# Antibody Fv mutations at a helical site on 6-carboxy-5,6,7,8-tetrahydropterin synthase

A lone arginine stands among the acidic residues, lysines and hydrophobic side chains of a largely helical site on bacterial 6-carboxy-5,6,7,8-tetrahydropterin synthase, the target of this ranked series of antibody Fv variants. All structures and binding effects described here come from computation, not from experiment.

Target sequence: MFVLKIVTDFASAHSLRNYPGDCSRLHGHNWQVEVSVESEVLNALGIAIDFREIKKQTKAIVKRLDHQYLNEIPPFDELNPTAENIAKYFYDEVAKLINNPDVRVCEVIIWETPRASVAYSEKQS

Starting design: VH: QVQLVQSGAEVKKPGASVKVSCKGSGYTFTSASIHWVRQAPGQRLEWIGEIDTNTLKARYNQKFKGRVTLTVDISASTAYMELSSLRSEDTAVYYCAREEYGRNYLDIWGQGTLVTVSS VL: DVVMTQSPLSLPVTPGEPASISCRSSQSLLDVYDINRLNWYLQKPGQSPQLLIYGGSKRASGVPDRFSGSGSGTDFTLKISRVEAEDVGVYYCMQSRHLPNTFGQGTKVEIK

Predicted complex (target, then binder):
Amino acid sequence: MFVLKIVTDFASAHSLRNYPGDCSRLHGHNWQVEVSVESEVLNALGIAIDFREIKKQTKAIVKRLDHQYLNEIPPFDELNPTAENIAKYFYDEVAKLINNPDVRVCEVIIWETPRASVAYSEKQS
Amino acid sequence: QVQLVQSGAEVKKPGASVKVSCKGSGYTFTSASIHWVRQAPGQRLEWIGEIDTNTLKARYNQKFKGRVTLTVDISASTAYMELSSLRSEDTAVYYCAREEYGRNYLDIWGQGTLVTVSS
Amino acid sequence: DVVMTQSPLSLPVTPGEPASISCRSSQSLLDVYDINRLNWYLQKPGQSPQLLIYGGSKRASGVPDRFSGSGSGTDFTLKISRVEAEDVGVYYCMQSRHLPNTFGQGTKVEIK
Repeated sequence: MFVLKIVTDFASAHSLRNYPGDCSRLHGHNWQVEVSVESEVLNALGIAIDFREIKKQTKAIVKRLDHQYLNEIPPFDELNPTAENIAKYFYDEVAKLINNPDVRVCEVIIWETPRASVAYSEKQS
Repeated sequence: QVQLVQSGAEVKKPGASVKVSCKGSGYTFTSASIHWVRQAPGQRLEWIGEIDTNTLKARYNQKFKGRVTLTVDISASTAYMELSSLRSEDTAVYYCAREEYGRNYLDIWGQGTLVTVSS
Repeated sequence: DVVMTQSPLSLPVTPGEPASISCRSSQSLLDVYDINRLNWYLQKPGQSPQLLIYGGSKRASGVPDRFSGSGSGTDFTLKISRVEAEDVGVYYCMQSRHLPNTFGQGTKVEIK
């Protein structure tokens, strides 16, 4: 089993609806996104998937959110743009672009600040 | 007004190819992916595939993989579906529909394009 | 493929009466947000499909409040509280949780 990881970032603002603290007000973060992809299969060059491909597809999702007020961007116009839901968003959206029978997104980590993160993964109960 | 406008009806012989166009207007074309769905006479709707208008990556129903190619011309705000090696059972109305990123539903549909395959 | 099963397949109605359509899936349609990726479409005679309900229960923009959706996981229902003449057509459920996306057989609603 090989696990490949890339890291990228974006800057955006959000507010948490119905939250009883400071996060209910408009505020911004420099978000860091870590995407982990697993494979047991190598090609003839010994490569599971090109890191540039993972990063390219992750950046396509980043482009939707970067320099935005997240509360106005689907699905966050209906879901609270919490770090948890942002992690689920990257997990699902990057998987649509990368997953195949041999390769799958296995974990996304969202850093809201350099000291606070949320990890999302599936098939772990 | 948000619309998807498709090319006109086509009559083709078995073994030929057809290319259907779908032009989006009234929205930012790259804010959404384009799906393709067909409906043969008297049958249910059948999903063909989806193309991401930013990455240009397509996902296909495996039933059609190898015969269907989805493409986009971003500058023309137009998606295309090409179906090759046509057979009589490919006679159907072909629809394009959009999914705004993050929505997971098809909110705007084209008017449909009848493709008839007959000898 | 996820199999979508609608019942009934034909539904003659009297105007002003309620109507109810069932849709069942062979797999759970809950997504990563615990939202059901189940949508309802109406195809009026001679028209392309139009979105009525998304997320199992949310009305699309411009859809009258006589339409409602309910259910979760694998079992879903579309209700029309009082059928109007303009509601005739074929109703389809569609799942978008699992590839390939799949549709139900359709339920033809017509005035008797």

Binder residues carry the label VH or VL, and unlabelled residues belong to the target. Numbering is sequential along each chain. Each candidate is made from, and compared with, the incumbent, the best design up to that point.

## VH Tyr105 to Arg

This CDR-H3 mutation trades an aromatic ring for a positive charge. The starting design cannot be placed reliably on the target, so the tyrosine's contacts are unknown. The candidate is disfavored by the calculation, and its own placement is also uncertain.

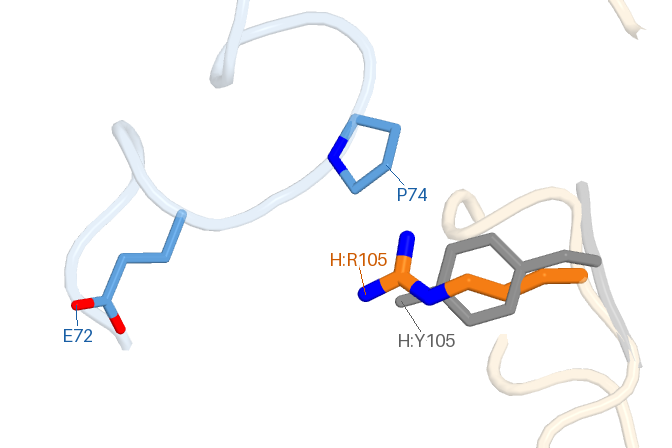
VH Tyr105 (gray) to Arg (orange) with target Glu72 and Pro74 (blue), the old binder superposed on the new pose. In every panel, a dashed line is a polar contact in that particular model; the description keeps to bonds found in a majority of the models.

## VL Tyr54 to Gln

A framework tyrosine with no assignable partner becomes a smaller, flexible amide. The mutation is predicted to weaken binding. No dependable structure emerges to show why.

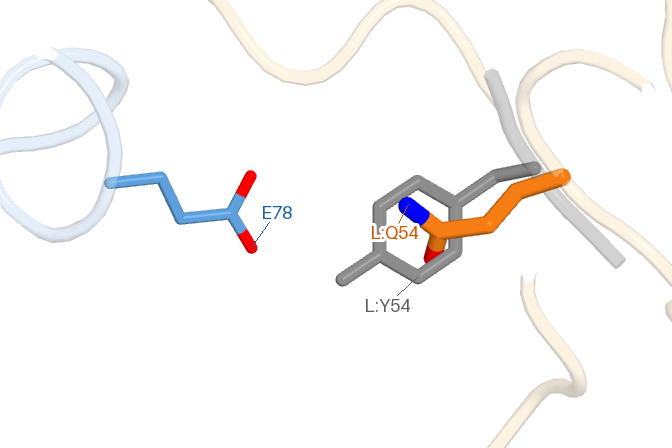
VL Tyr54 to Gln, with target Glu78.

## VH Gly102 to Leu

Leucine adds bulk at a CDR-H3 glycine whose surroundings are undetermined. This candidate underperforms in silico. Its position remains unresolved, so reduced loop flexibility is only a possible cause.

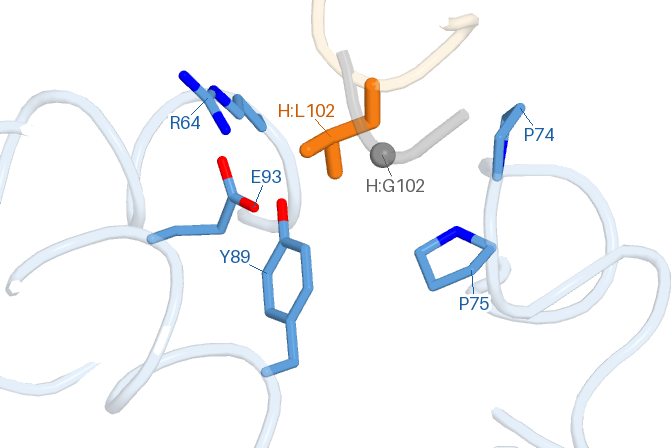
VH Gly102 to Leu, with target Arg64, Pro74, Pro75, Tyr89 and Glu93.

## VL Val32 to Tyr

In CDR-L1, a small branched residue of unknown contacts gives way to a phenol ring. The result is expected to be a weaker binder, with no trustworthy interface to interpret.

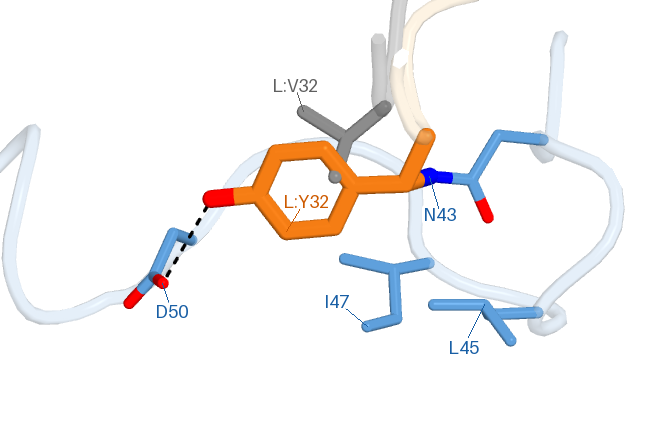
VL Val32 to Tyr, with target Asn43, Leu45, Ile47 and Asp50, the old binder superposed on the new pose.

## VH Arg59 to Glu

This mutation reverses a CDR-H2 charge whose partners are undefined. The calculation disfavors it. The complex is too uncertain to attribute the loss to any charge pair.

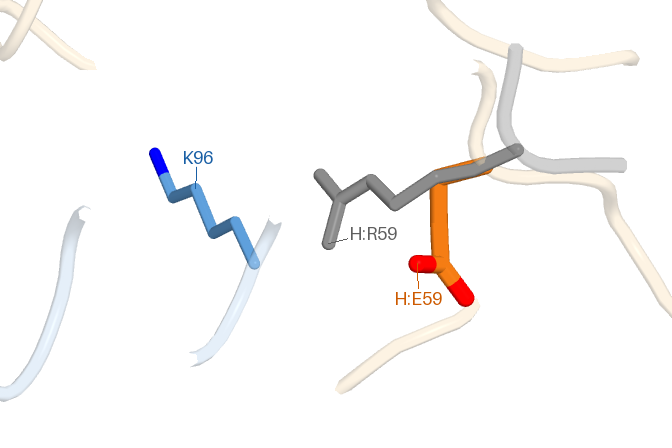
VH Arg59 to Glu, with target Lys96.

## VL Val32 to Trp

The CDR-L1 valine, still without assignable contacts, becomes the largest aromatic residue. Binding is predicted to weaken, and the placement stays doubtful. Together with the tyrosine result, this suggests that large rings suit the position poorly.

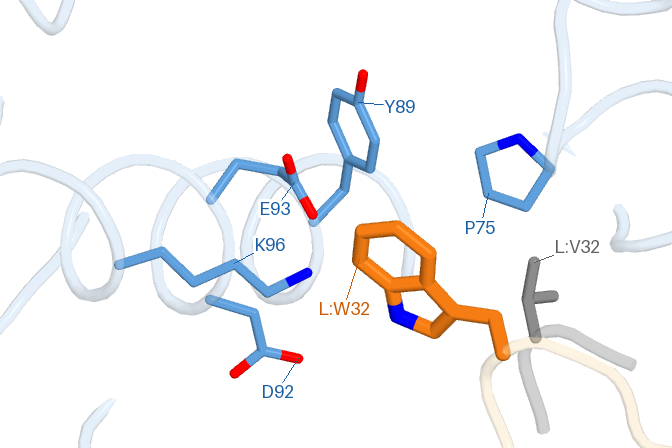
VL Val32 to Trp, with target Pro75, Tyr89, Asp92, Glu93 and Lys96, the old binder superposed on the new pose.

## VH Arg103 to Met

Methionine keeps a long side chain but removes the charge of a CDR-H3 arginine whose partners are unresolved. The candidate underperforms in silico, without reliable contacts to explain it. The starting design remains the incumbent.

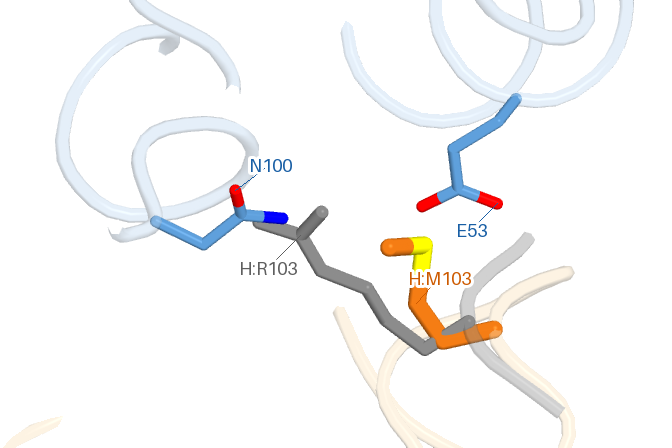
VH Arg103 to Met, with target Glu53 and Asn100, the old binder superposed on the new pose.

## VL Ile35 to Arg

A hydrophobic CDR-L1 residue with no established contacts becomes long and positively charged. The calculation strongly favors this candidate, which becomes the incumbent. The Fv now has a well-defined placement, with VL Arg35 forming a salt bridge to Glu78 and resting against Leu79. The likely benefit is a positive charge facing an acidic stretch that isoleucine cannot complement.

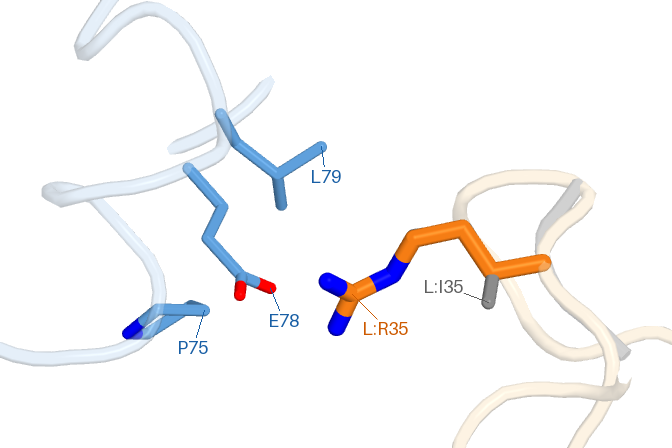
VL Ile35 to Arg, with target Pro75, Glu78 and Leu79.

## VH Asp52 to Tyr

Tyrosine replaces a CDR-H2 aspartate that only grazes Arg64 and Leu97. The mutation is predicted to strengthen binding and is carried forward alongside VL Arg35. The ring lies against Leu97, probably covering hydrophobic surface that a short carboxylate matches poorly.

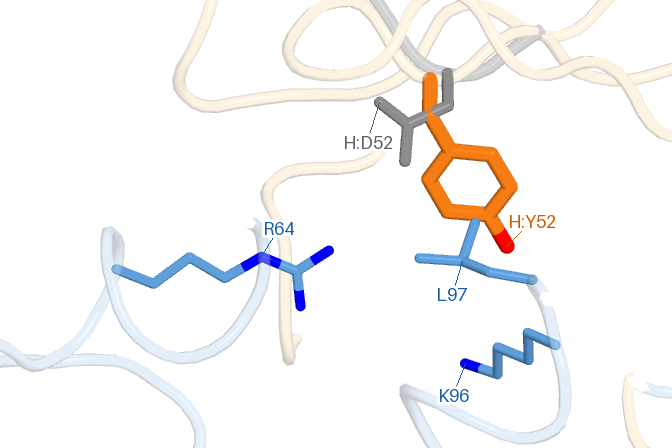
VH Asp52 to Tyr, with target Arg64, Lys96 and Leu97.

## VH Arg103 to Tyr

In the incumbent, this arginine lies along Pro74 and forms a salt bridge with Asp77. With tyrosine in its place, the Fv is expected to be a far weaker binder, and its placement becomes uncertain. Since methionine is also disfavored here, the positive charge probably matters more than bulk.

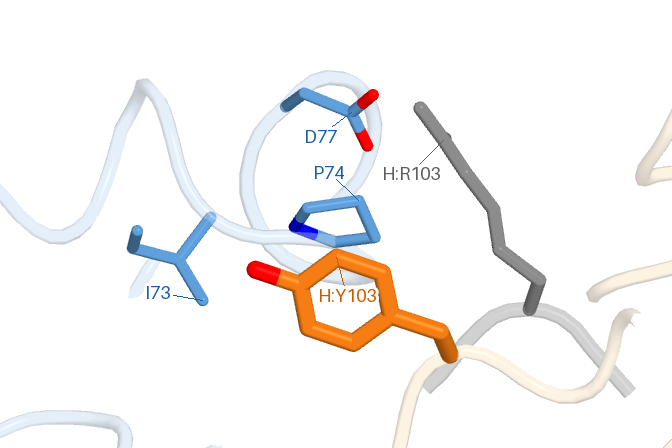
VH Arg103 to Tyr, with target Ile73, Pro74 and Asp77.

## VH Tyr52 to Glu

The ring that covers Leu97 is exchanged for an acid one carbon longer than the original aspartate. The candidate underperforms in silico by a wide margin. VH Glu52 gains a salt bridge to Arg64 but sits near the like charge of Glu93. Hydrogen bonds from VH Lys57 to the Leu97 backbone and from VH Asn104 to Lys96 also disappear. Repulsion and lost contacts apparently outweigh the new ion pair.

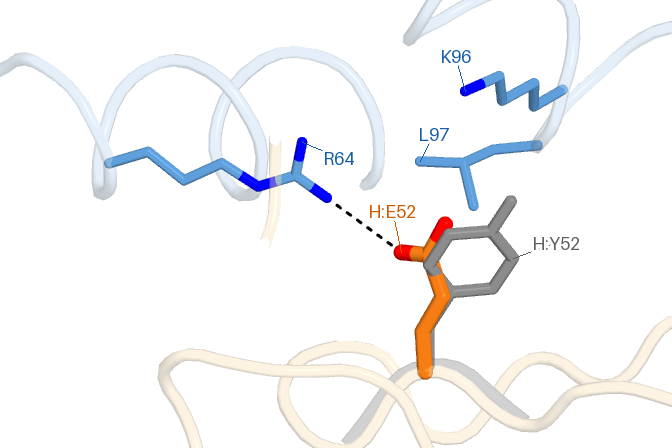
VH Tyr52 to Glu, with target Arg64, Lys96 and Leu97.

## VL Arg35 to Tyr

A neutral ring replaces the arginine that pairs with Glu78 and touches Leu79. The calculation strongly disfavors the mutation and no longer settles on a binding position. Like isoleucine, tyrosine presumably lacks the charge this acidic region calls for.

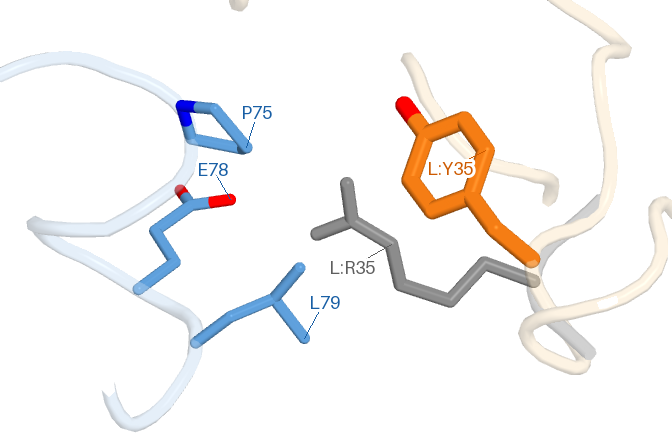
VL Arg35 to Tyr, with target Pro75, Glu78 and Leu79, the candidate superposed on the incumbent's pose.

## VL Arg35 to Lys

The same arginine, engaged with Glu78 and Leu79, becomes a shorter basic residue. Predicted binding is essentially unchanged, and the incumbent stays. Lysine only brushes Leu79 and lacks the salt bridge, suggesting that positive charge near the acidic stretch matters more than a particular ion pair.

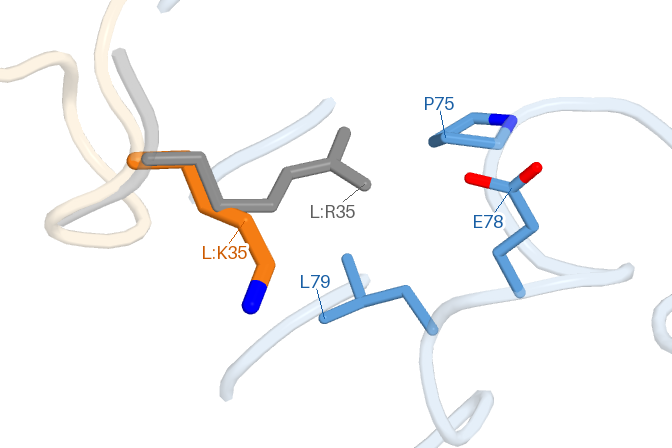
VL Arg35 to Lys, with target Pro75, Glu78 and Leu79.

## VH Tyr101 to Ile

A CDR-H3 tyrosine that rests against Arg64 becomes a branched aliphatic residue. The candidate is expected to be a weaker binder. Isoleucine still meets Arg64, and VL Tyr33 gains contact with Pro75, but VH Lys57 loses its hydrogen bond to the Leu97 backbone. A flat ring may fit the arginine better and help seat the neighboring loop.

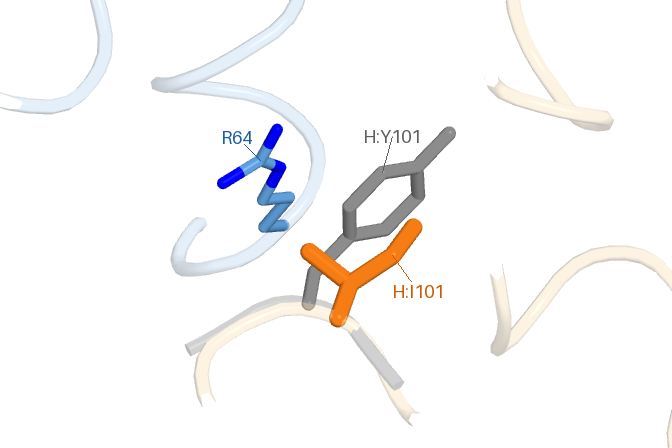
VH Tyr101 to Ile, with target Arg64.

## VL Tyr54 to Asn

The framework tyrosine, now hydrogen-bonded to Glu78, is shortened to an amide. The candidate performs about equally in silico, and tyrosine is retained. Asparagine makes no persistent target contact, while VH Thr55 settles against Ala60. The hydrogen bond thus appears dispensable or compensated here, which leaves the earlier glutamine result, obtained in the starting design, unexplained.

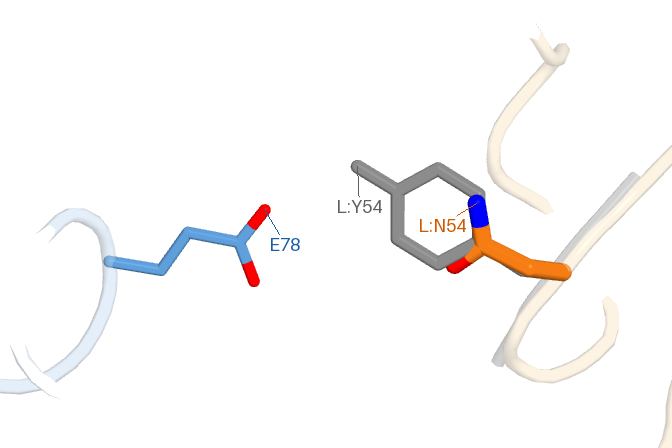
VL Tyr54 to Asn, with target Glu78.

## VL Arg37 to Tyr

This CDR-L1 arginine forms a salt bridge with Asp92 but also lies near the like charge of Lys96, and tyrosine removes both electrostatic effects. The mutation is predicted to weaken binding greatly, leaving no reliable placement. The attraction to Asp92 probably outweighs the repulsion, although a poor fit of the ring could contribute.

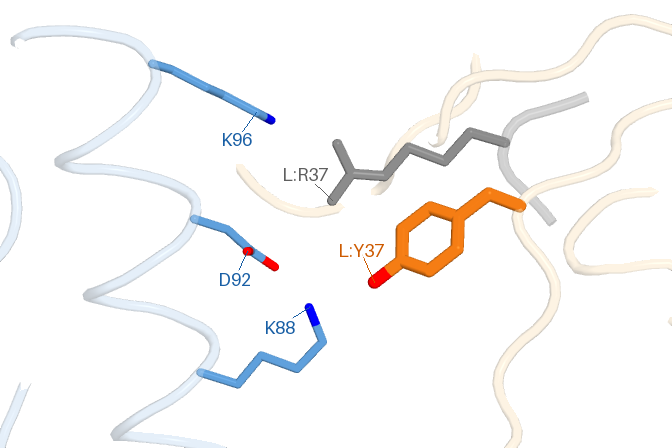
VL Arg37 to Tyr, with target Lys88, Asp92 and Lys96.

## VH Thr55 to Phe

Phenylalanine enlarges a CDR-H2 residue that makes only glancing contact with Gln57, Ala60 and Leu97. The calculation disfavors this candidate. The ring does press against Lys56, Gln57 and Ala60, so the contacts alone do not explain the loss. Covering polar side chains with a nonpolar ring may carry a cost.

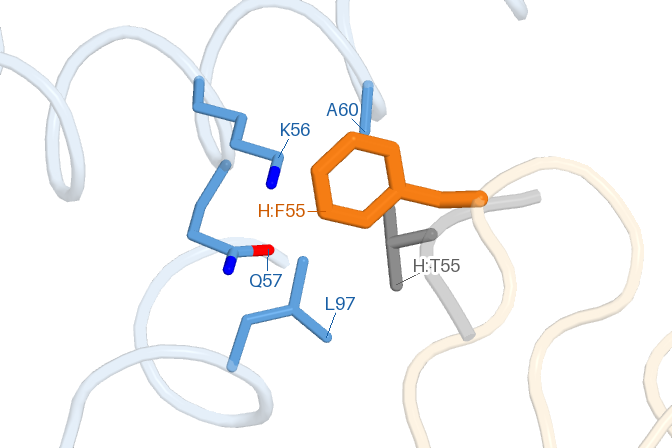
VH Thr55 to Phe, with target Lys56, Gln57, Ala60 and Leu97.

## VL Ile35 to Arg with VH Asp52 to Tyr

The best design overall carries these two mutations. It is expected to be a far stronger binder than the starting design, and its interface is modelled with confidence.

Final design: VH: QVQLVQSGAEVKKPGASVKVSCKGSGYTFTSASIHWVRQAPGQRLEWIGEIYTNTLKARYNQKFKGRVTLTVDISASTAYMELSSLRSEDTAVYYCAREEYGRNYLDIWGQGTLVTVSS VL: DVVMTQSPLSLPVTPGEPASISCRSSQSLLDVYDRNRLNWYLQKPGQSPQLLIYGGSKRASGVPDRFSGSGSGTDFTLKISRVEAEDVGVYYCMQSRHLPNTFGQGTKVEIK

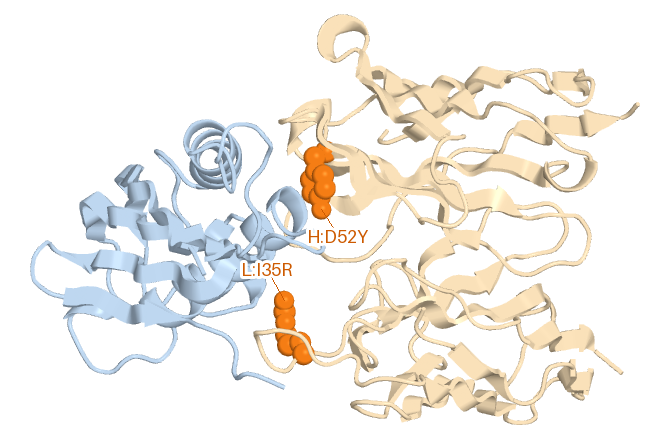
The whole final complex, with the target pale blue, the binder pale orange, and the VH Tyr52 and VL Arg35 side chains as orange spheres.

Against this target, the predictions favor basic side chains facing the acidic residues: Arg or Lys at VL position 35 near Glu78, VL Arg37 at Asp92, and VH Arg103 at Asp77. They also favor tyrosine at VH position 52, against Leu97, and at VH position 101, against Arg64. Compact VL Val32 fits against Lys88, Asp92 and Tyr120, and VH Arg59 lies along Lys96, though both are varied only in the starting design.

Other modelled contacts are untested by mutation. These include salt bridges from VH Lys57 to Glu53, VL Lys58 to Glu78 and VL Arg97 to Glu122, and the packing of VL Tyr33 among Leu79, Asn85 and Lys88.

The predictions argue against neutral replacements for VL Arg35, VL Arg37 or VH Arg103, acids at VH position 52, and phenylalanine at VH position 55. With less structural support, they also discourage large rings at VL position 32, leucine at VH position 102, glutamate at VH position 59 and arginine at VH position 105. An added salt bridge or packing contact appears to help only when it suits the neighboring residues and preserves the rest of the interface.